The target was a type II toxin-antitoxin system RelE/ParE family toxin from Bacillaceae.

Target sequence: MKIKWANQALEGFQNIKSQHFTMQETKEYKKSLVKNIEEKVSLLGTSIPVNEREWKGSYKLIIDKYIIYYSLSDDRTTCYIEYFKHSRQRR

Starting minibinder sequence: GPSREEIEQMIVTTVIRFGMDADEYKEARREARGDLRLFIEALKRLAPDDPELRAALSEVERLL

The predicted pose of the binder on its target:
């Protein structure tokens, strides 16, 4: 499966910062987070029931305090990471 | 070979997977002005302490 990042998702991901971590620790966290995101969207993309046709548009993944919105191409060979944001709705 | 759009997406995914700083990425984009070879060159210059990122970008550069 190919994974493509929309520009606004890329911007949201790249703006991750921590007031208590070094630049290197933040970098290592970002590397681990993107690996987790890509692994999980690949897994979920293959697990979605065919009967869920009205859900072909977008899907939501929550990792740590972040929400990732993604969609699949019609042939399910490509996953688009469309949005990436902090989970502010709980505040 | 791969299309321009495919190569650009390979650059983007490489930058993300190596956790490059947003300010450095934006500066590299600005300097490149839409030219992918210049983009890779700027990305490598703006990430001087990450030899794995530079190596990965060099592999993508070979596809241009």
């Amino acid at each position: 499966m190919k994974i493509k990042w929309a520009n606004q998702a890329l911007e949201g991901f790249q703006n991750i910062k921590s007031q208590h971590f070094t630049m290197q620790e933040t970098k290592e966290y970002k590397k681990s987070l993107v690996k987790n995101i890509e692994e999980k969207v690949s897994l979920l993309g293959t697990s979605i029931p065919v009967n869920e046709r009205e859900w072909k548009g977008s899907y939501k993944l929550i990792i740590d305090k972040y929400i990732i919105y993604y969609s699949l191409s019609d042939d399910r060979t490509t996953c688009y990471i469309e949005y990436f944001k902090h989970s502010r709705q709980r505040r | 070979g791969p299309s321009r759009e495919e190569i650009e997406q390979m650059i983007v995914t490489t930058v993300i997977r190596f956790g490059m700083d947003a300010d450095e990425y934006k500066e590299a984009r600005r300097e490149a002005r839409g030219d992918l070879r210049l983009f890779i060159e700027a990305l490598k210059r703006l990430a001087p302490d990450d030899p794995e990122l530079r190596a990965a970008l060099s592999e993508v550069e070979r596809l241009l």

All structures were computed, and every gain, loss or preservation of binding was predicted rather than measured.

The first mutant carried Q9N and I16A, and its predicted affinity was a large improvement over the starting design. Both positions lay in the binder's first helix. Asn9 kept the glutamine's contact with target Lys4 and added a hydrogen bond to the backbone of target Trp5. Ile16 had touched target Trp5, Leu10, Phe13 and Val34, whereas alanine reached only Trp5. However, binder Val12 now met target Trp5 and Asn7, and binder Thr13 hydrogen-bonded to the Trp5 backbone. The shorter side chains may have let the helix settle against the target's strand, although neither could be credited alone. Both were carried forward.

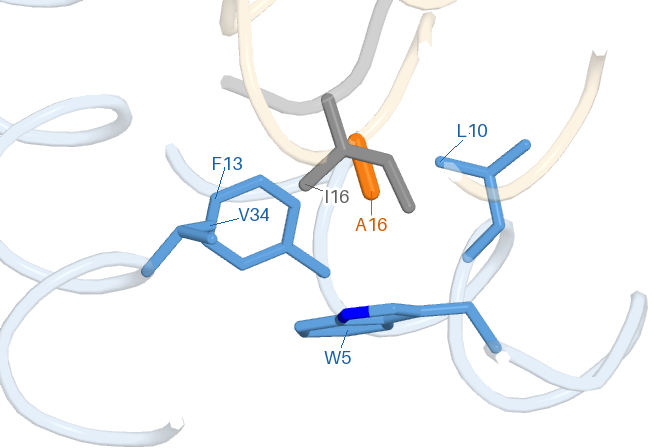
I16A beside target Trp5, Leu10, Phe13 and Val34, with the old side chain gray, the new one orange and target residues blue. The close-ups each come from a single predicted structure, whose polar contacts are dashed; the text follows the consensus of the predictions, so the two can differ.

Owing to V12Y, F18N and Y25F together, the modelled complex strengthened. Tyr12 kept the valine's contacts with target Trp5, Asn7 and Leu10, and its broad ring also covered Ala6. Position 18 only grazed target Lys27 and Lys31 with either side chain, and position 25, in the second helix, still rested on target Leu10 and Gln14. Elsewhere, binder Ala16 reached target Phe13, while binder Arg29 and Glu52 formed salt bridges with target Glu11 and Lys31, respectively. This mutant became the best design so far.

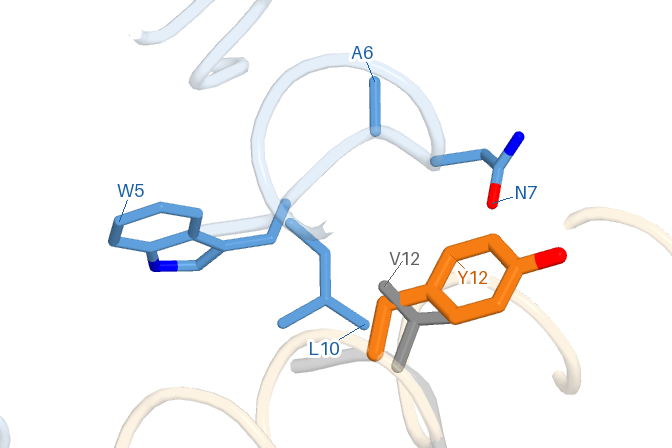
V12Y with target Trp5, Ala6, Asn7 and Leu10.

With R17K, predicted binding deteriorated sharply relative to the best design so far. Arg17, in the binder's first helix, had lain against target Val34 and Glu38 and formed a salt bridge with the latter. Lysine preserved the bridge and the Val34 contact but no longer packed against Glu38, and binder Tyr12 shifted from target Trp5 and Ala6 toward Glu11. Positive charge alone was apparently insufficient, perhaps because arginine's reach and flat guanidinium group helped position the helix.

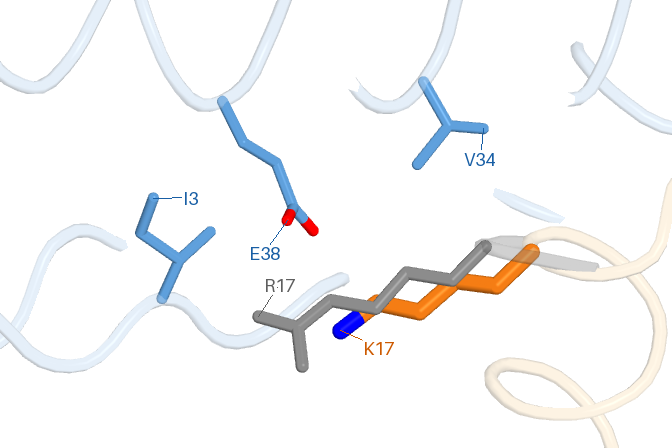
R17K with target Ile3, Val34 and Glu38.

Put simply, A16W and F25H were predicted to make the binder stick far less tightly. Ala16 had fitted against target Trp5 and Phe13, and Phe25 against target Leu10 and Gln14, but the mutant could not be placed reliably. Tryptophan may have been too bulky for the alanine's space, although the more polar histidine could also have contributed.

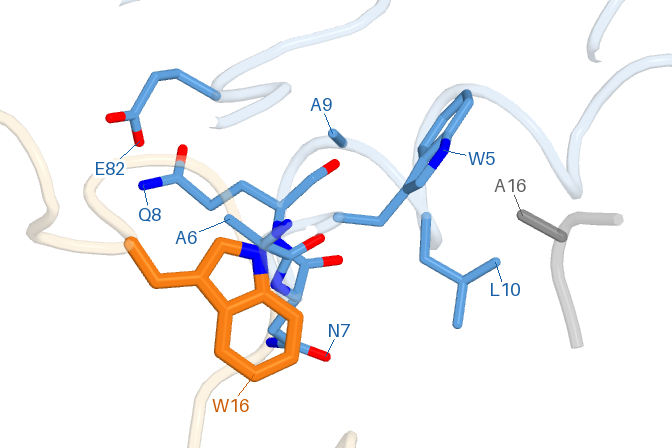
A16W laid onto the earlier design's pose, near target Trp5, Ala6, Asn7 and Leu10.

Checked in silico, V15I with F25A looked like a wash, and the pair was not kept. In the first helix, Val15 had touched target Leu10, whereas isoleucine merely brushed target Gln14. Alanine at position 25 gave up the ring's contacts with both. Binder Asn9 gained a hydrogen bond to target Asn7, but packing against target Lys4, Trp5 and Ala6 was reduced. The contacts did not explain why these losses cost so little.

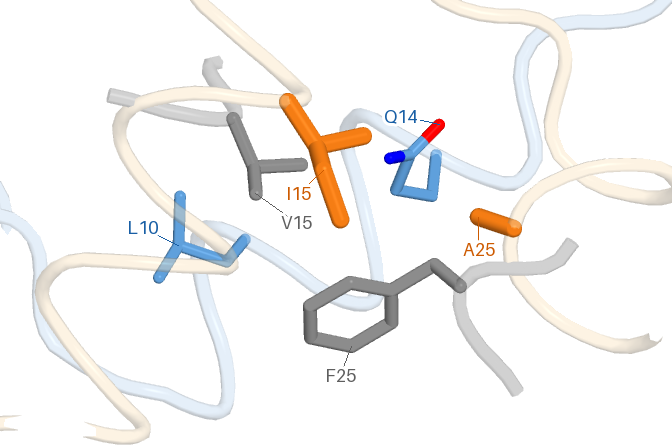
V15I and F25A with target Leu10 and Gln14.

For R17N with N18D, computed affinity showed a steep decline from the best design so far. No dependable binding arrangement emerged. Asparagine could not replace the arginine's salt bridge with target Glu38 and was probably too short to cover target Val34. Aspartate might have suited nearby target Lys27 and Lys31, but any such benefit failed to rescue the pair.

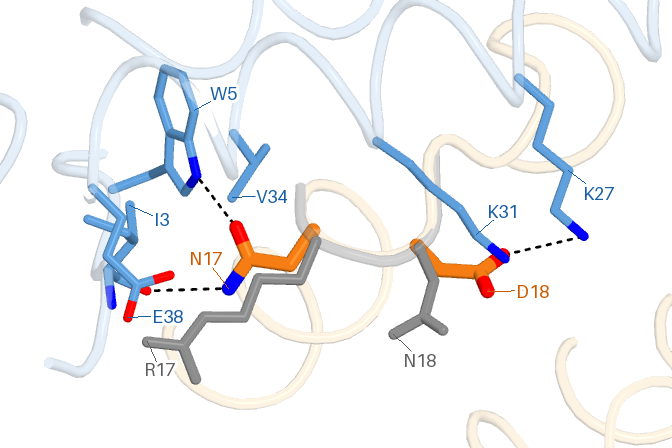
R17N and N18D with target Lys27, Lys31, Val34 and Glu38.

Owing to G19S and M20F, the predicted complex weakened greatly. Both lay in the loop after the binder's first helix. Serine leaned on target Lys27, which glycine had only skimmed, but Phe20 lacked the backbone hydrogen bond that Met20 had made to target Gln14. Binder Ala16 also lost target Phe13, and binder Arg29 lost its bridge to target Glu11. A change in loop shape may have disturbed both flanking helices.

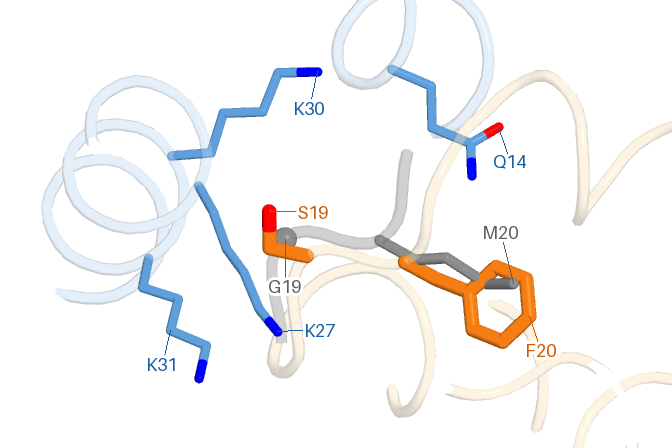
G19S and M20F with target Gln14, Lys27, Lys30 and Lys31.

The next mutant combined N18F, F25Q and F39W; relative to the best design so far, modelled binding deteriorated severely. Its position on the target was uncertain. Glutamine put a polar group where Phe25 had met target Leu10, and phenylalanine returned bulk to position 18 near the target's lysines. Position 39, in the third helix, had made no lasting target contact, so tryptophan there may have affected the binder's own fold. These effects could not be separated.

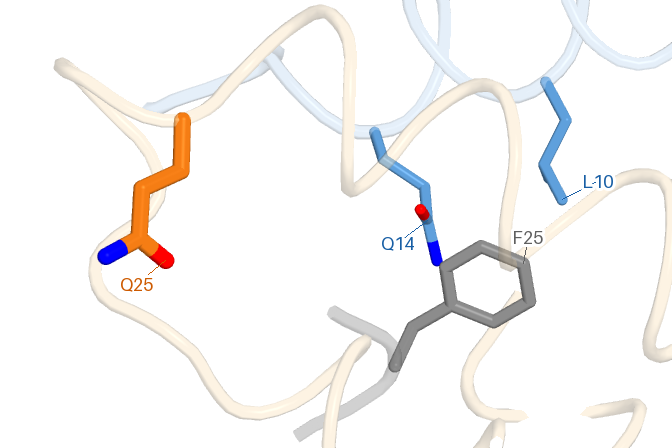
F25Q laid onto the earlier design's pose, with target Leu10 and Gln14.

In plain terms, R17L and D21A were expected to loosen the binder's grip greatly. The model gave no trustworthy placement. Leucine could in principle pack against target Val34, but it had no charge to offer target Glu38. Binder Asp21, in the loop, had only grazed target Gln14 and Met23, so losing the arginine seemed the likelier cause, consistent with R17K.

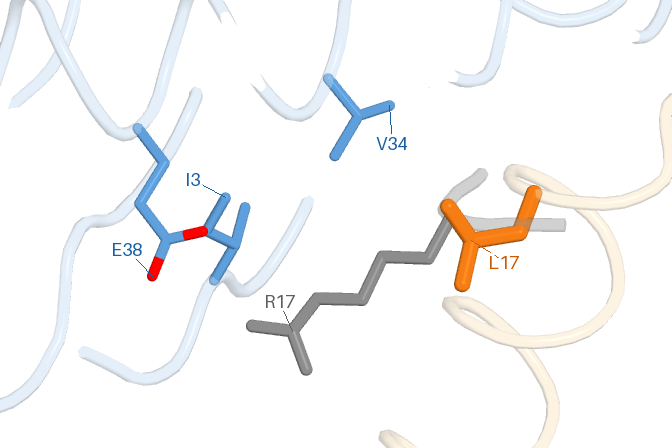
R17L with target Ile3, Val34 and Glu38.

Tested computationally, Y12I looked like a downgrade. Isoleucine retained target Trp5, Asn7 and Leu10 but missed Ala6. The contact of binder Ala16 with target Phe13 and the bridge from binder Arg29 to target Glu11 also disappeared. Because this mutation stood alone, it showed that tyrosine was preferred here, perhaps because its ring helped seat the rest of the interface.

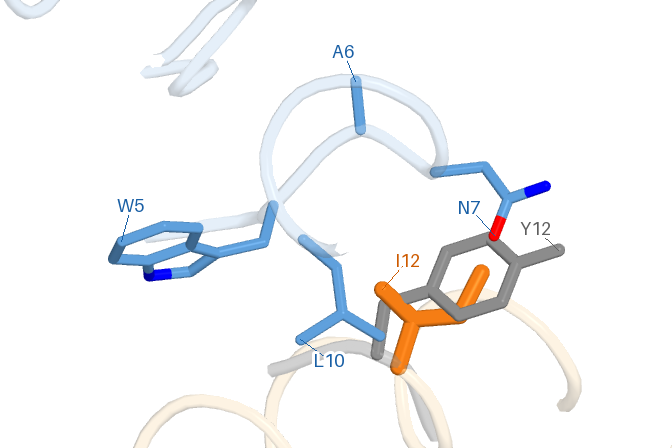
Y12I with target Trp5, Ala6, Asn7 and Leu10.

For Y12F, D21M and D50E together, predicted affinity fell far below that of the best design so far. Phe12, lacking the tyrosine hydroxyl, lost target Ala6. In the binder's loops, Met21 packed against target Met23, and Glu50 kept the aspartate's salt bridge with target Lys27 while adding packing. However, the bridges from binder Arg29 and Glu52 to target Glu11 and Lys31 were lost, which may have outweighed the local gains.

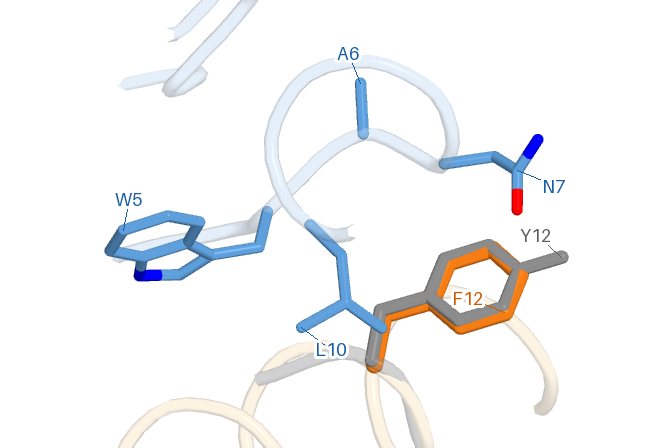
Y12F with target Trp5, Ala6, Asn7 and Leu10.

As a result of T13L and R29F, the computed complex weakened markedly, and its geometry could not be trusted. Thr13 had packed against target Trp5 and hydrogen-bonded to its backbone. Arg29, in the second helix, had made a hydrogen bond to target Asn7 and a salt bridge with target Glu11. Neither hydrophobic side chain could supply those polar interactions, so either mutation might have been responsible.

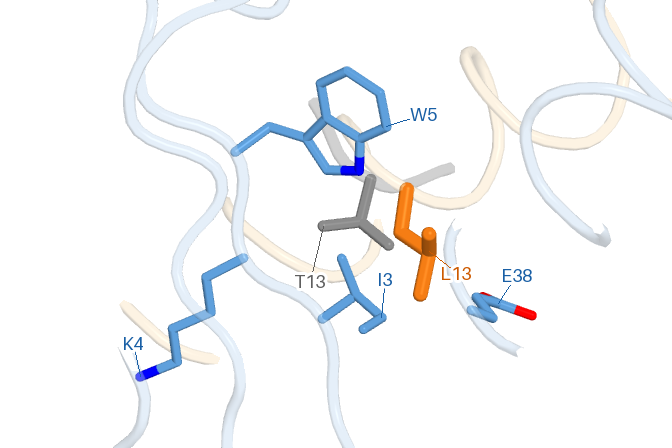
T13L with target Ile3, Lys4, Trp5 and Glu38.

With Y12I and A16L, predicted binding persisted roughly unchanged relative to the best design so far. Ile12 touched only target Leu10, while Leu16 covered Leu10 as well as the alanine's partners, target Trp5 and Phe13. Binder Thr13 lost its hold on Trp5 and binder Val15 left Leu10, but binder Glu5 and Glu6 gained salt bridges with target Lys4 and Lys2. Since Y12I alone had been unfavorable, leucine appeared to compensate, possibly by filling space beside the smaller residue 12. The pair was not carried forward.

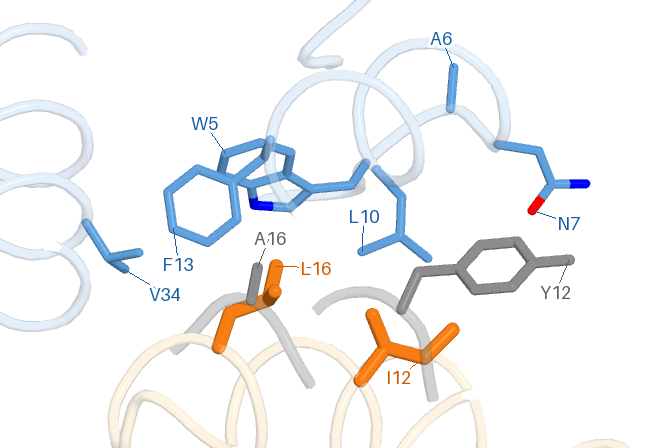
A16L and Y12I with target Trp5, Ala6, Asn7, Leu10, Phe13 and Val34.

Put simply, F25Y made the binder stick more tightly in the prediction. Restoring the starting tyrosine kept the contact with target Leu10 and dropped the packing against target Gln14, while binder Met20 gained a backbone hydrogen bond to target Lys30. The hydroxyl had no evident target partner, so the benefit may have come indirectly, through the seating of the loop. This mutant became the best design so far.

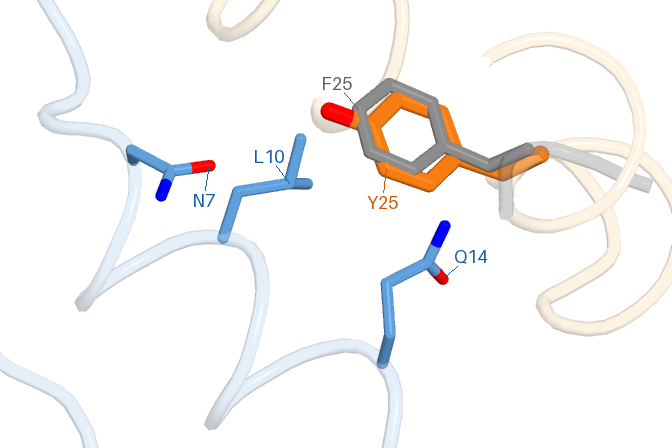
F25Y with target Asn7, Leu10 and Gln14.

Checked in silico, the combination of Y12I, A22S and Y25Q looked like a major downgrade, with no reliable bound structure. It removed both tyrosine rings from around target Leu10 and added a hydroxyl where Ala22, in the binder's second helix, had sat against target Gln14. Reduced hydrophobic cover was a plausible cause, although only Y12I had been tested alone.

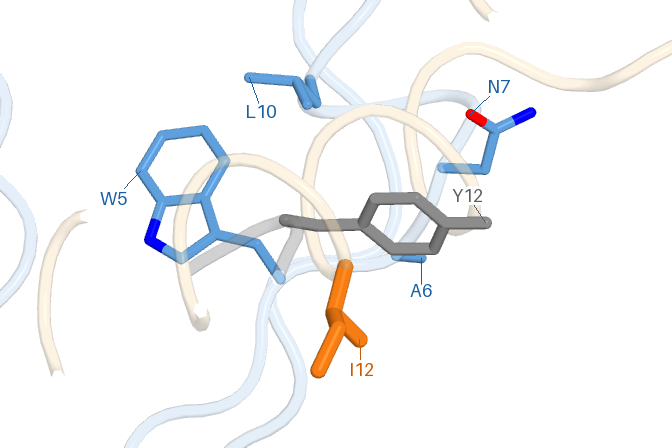
Y12I laid onto the earlier design's pose, with target Trp5, Ala6, Asn7 and Leu10.

For G19A, computed affinity showed no real departure from the best design so far. Alanine turned the glycine's glancing contacts with target Lys27 and Lys30 into packing, and binder Tyr25 engaged target Asn7 and Gln14. In exchange, binder Met20 lost its backbone hydrogen bond to Lys30. The gains and losses seemed to cancel, and glycine was retained.

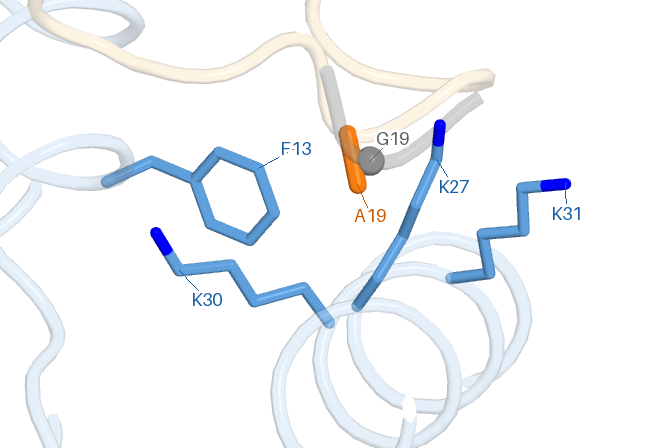
G19A with target Phe13, Lys27, Lys30 and Lys31.

Owing to G19Q and Y25F, the modelled complex weakened drastically, leaving the binder's placement unresolved. Y25F undid a favorable mutation beside target Leu10, but earlier designs with Phe25 had still formed a defined interface. Glutamine therefore probably contributed, perhaps by crowding the loop against target Lys27, Lys30 and Lys31.

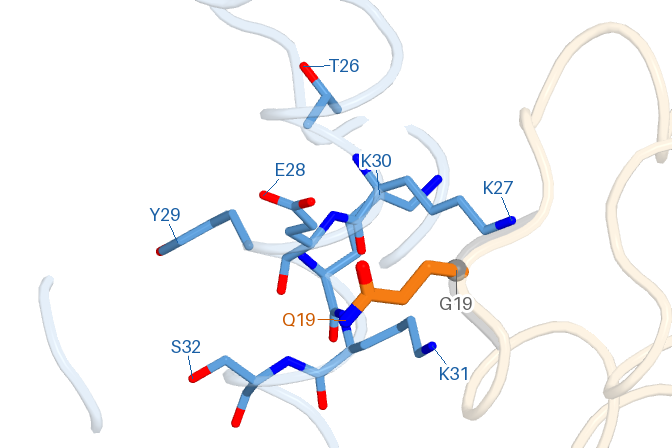
G19Q laid onto the earlier design's pose, near target Lys27, Lys30 and Lys31.

The best design overall was the F25Y mutant, which differed from the start by Q9N, V12Y, I16A and F18N. It was predicted to bind far better than the starting design, and its interface was modelled with confidence.

Final sequence: GPSREEIENMIYTTVARNGMDADEYKEARREARGDLRLFIEALKRLAPDDPELRAALSEVERLL

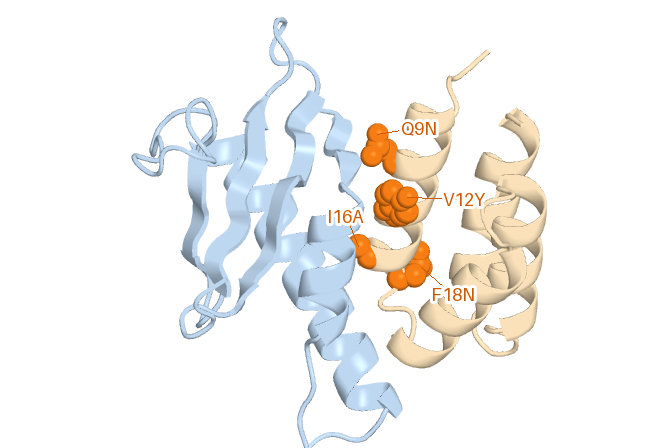
The final complex, with the target pale blue, the binder pale orange and side chains that differ from the start as orange spheres.

Taken together, the predictions favored a first helix seated against target Trp5 and Leu10. Short polar side chains, binder Asn9 and Thr13, suited the Trp5 backbone. Binder positions 12 and 16 were best chosen as a pair: tyrosine with alanine performed about as well as isoleucine with leucine, whereas isoleucine with alanine fell short. Position 17 called for arginine against target Val34 and Glu38, and even lysine was a poor substitute.

Beyond that helix, the predictions favored glycine or alanine at binder position 19 and a loop that preserved the Met20 backbone hydrogen bond to target Gln14. Tyrosine outperformed phenylalanine at position 25, although the V15I and F25A mutant suggested that a ring there was not indispensable. Binder Arg29, Asp50 and Glu52 supplied charges complementary to target Glu11, Lys27 and Lys31.

The mutants to avoid were those that replaced Arg17, put tryptophan at 16, enlarged 19 beyond alanine, placed glutamine or histidine at 25, or made 13 and 29 hydrophobic, along with the combination of Y12F, D21M and D50E. Apart from the warning about Arg17, these rested on combined mutations, so they applied most firmly to the combinations tested.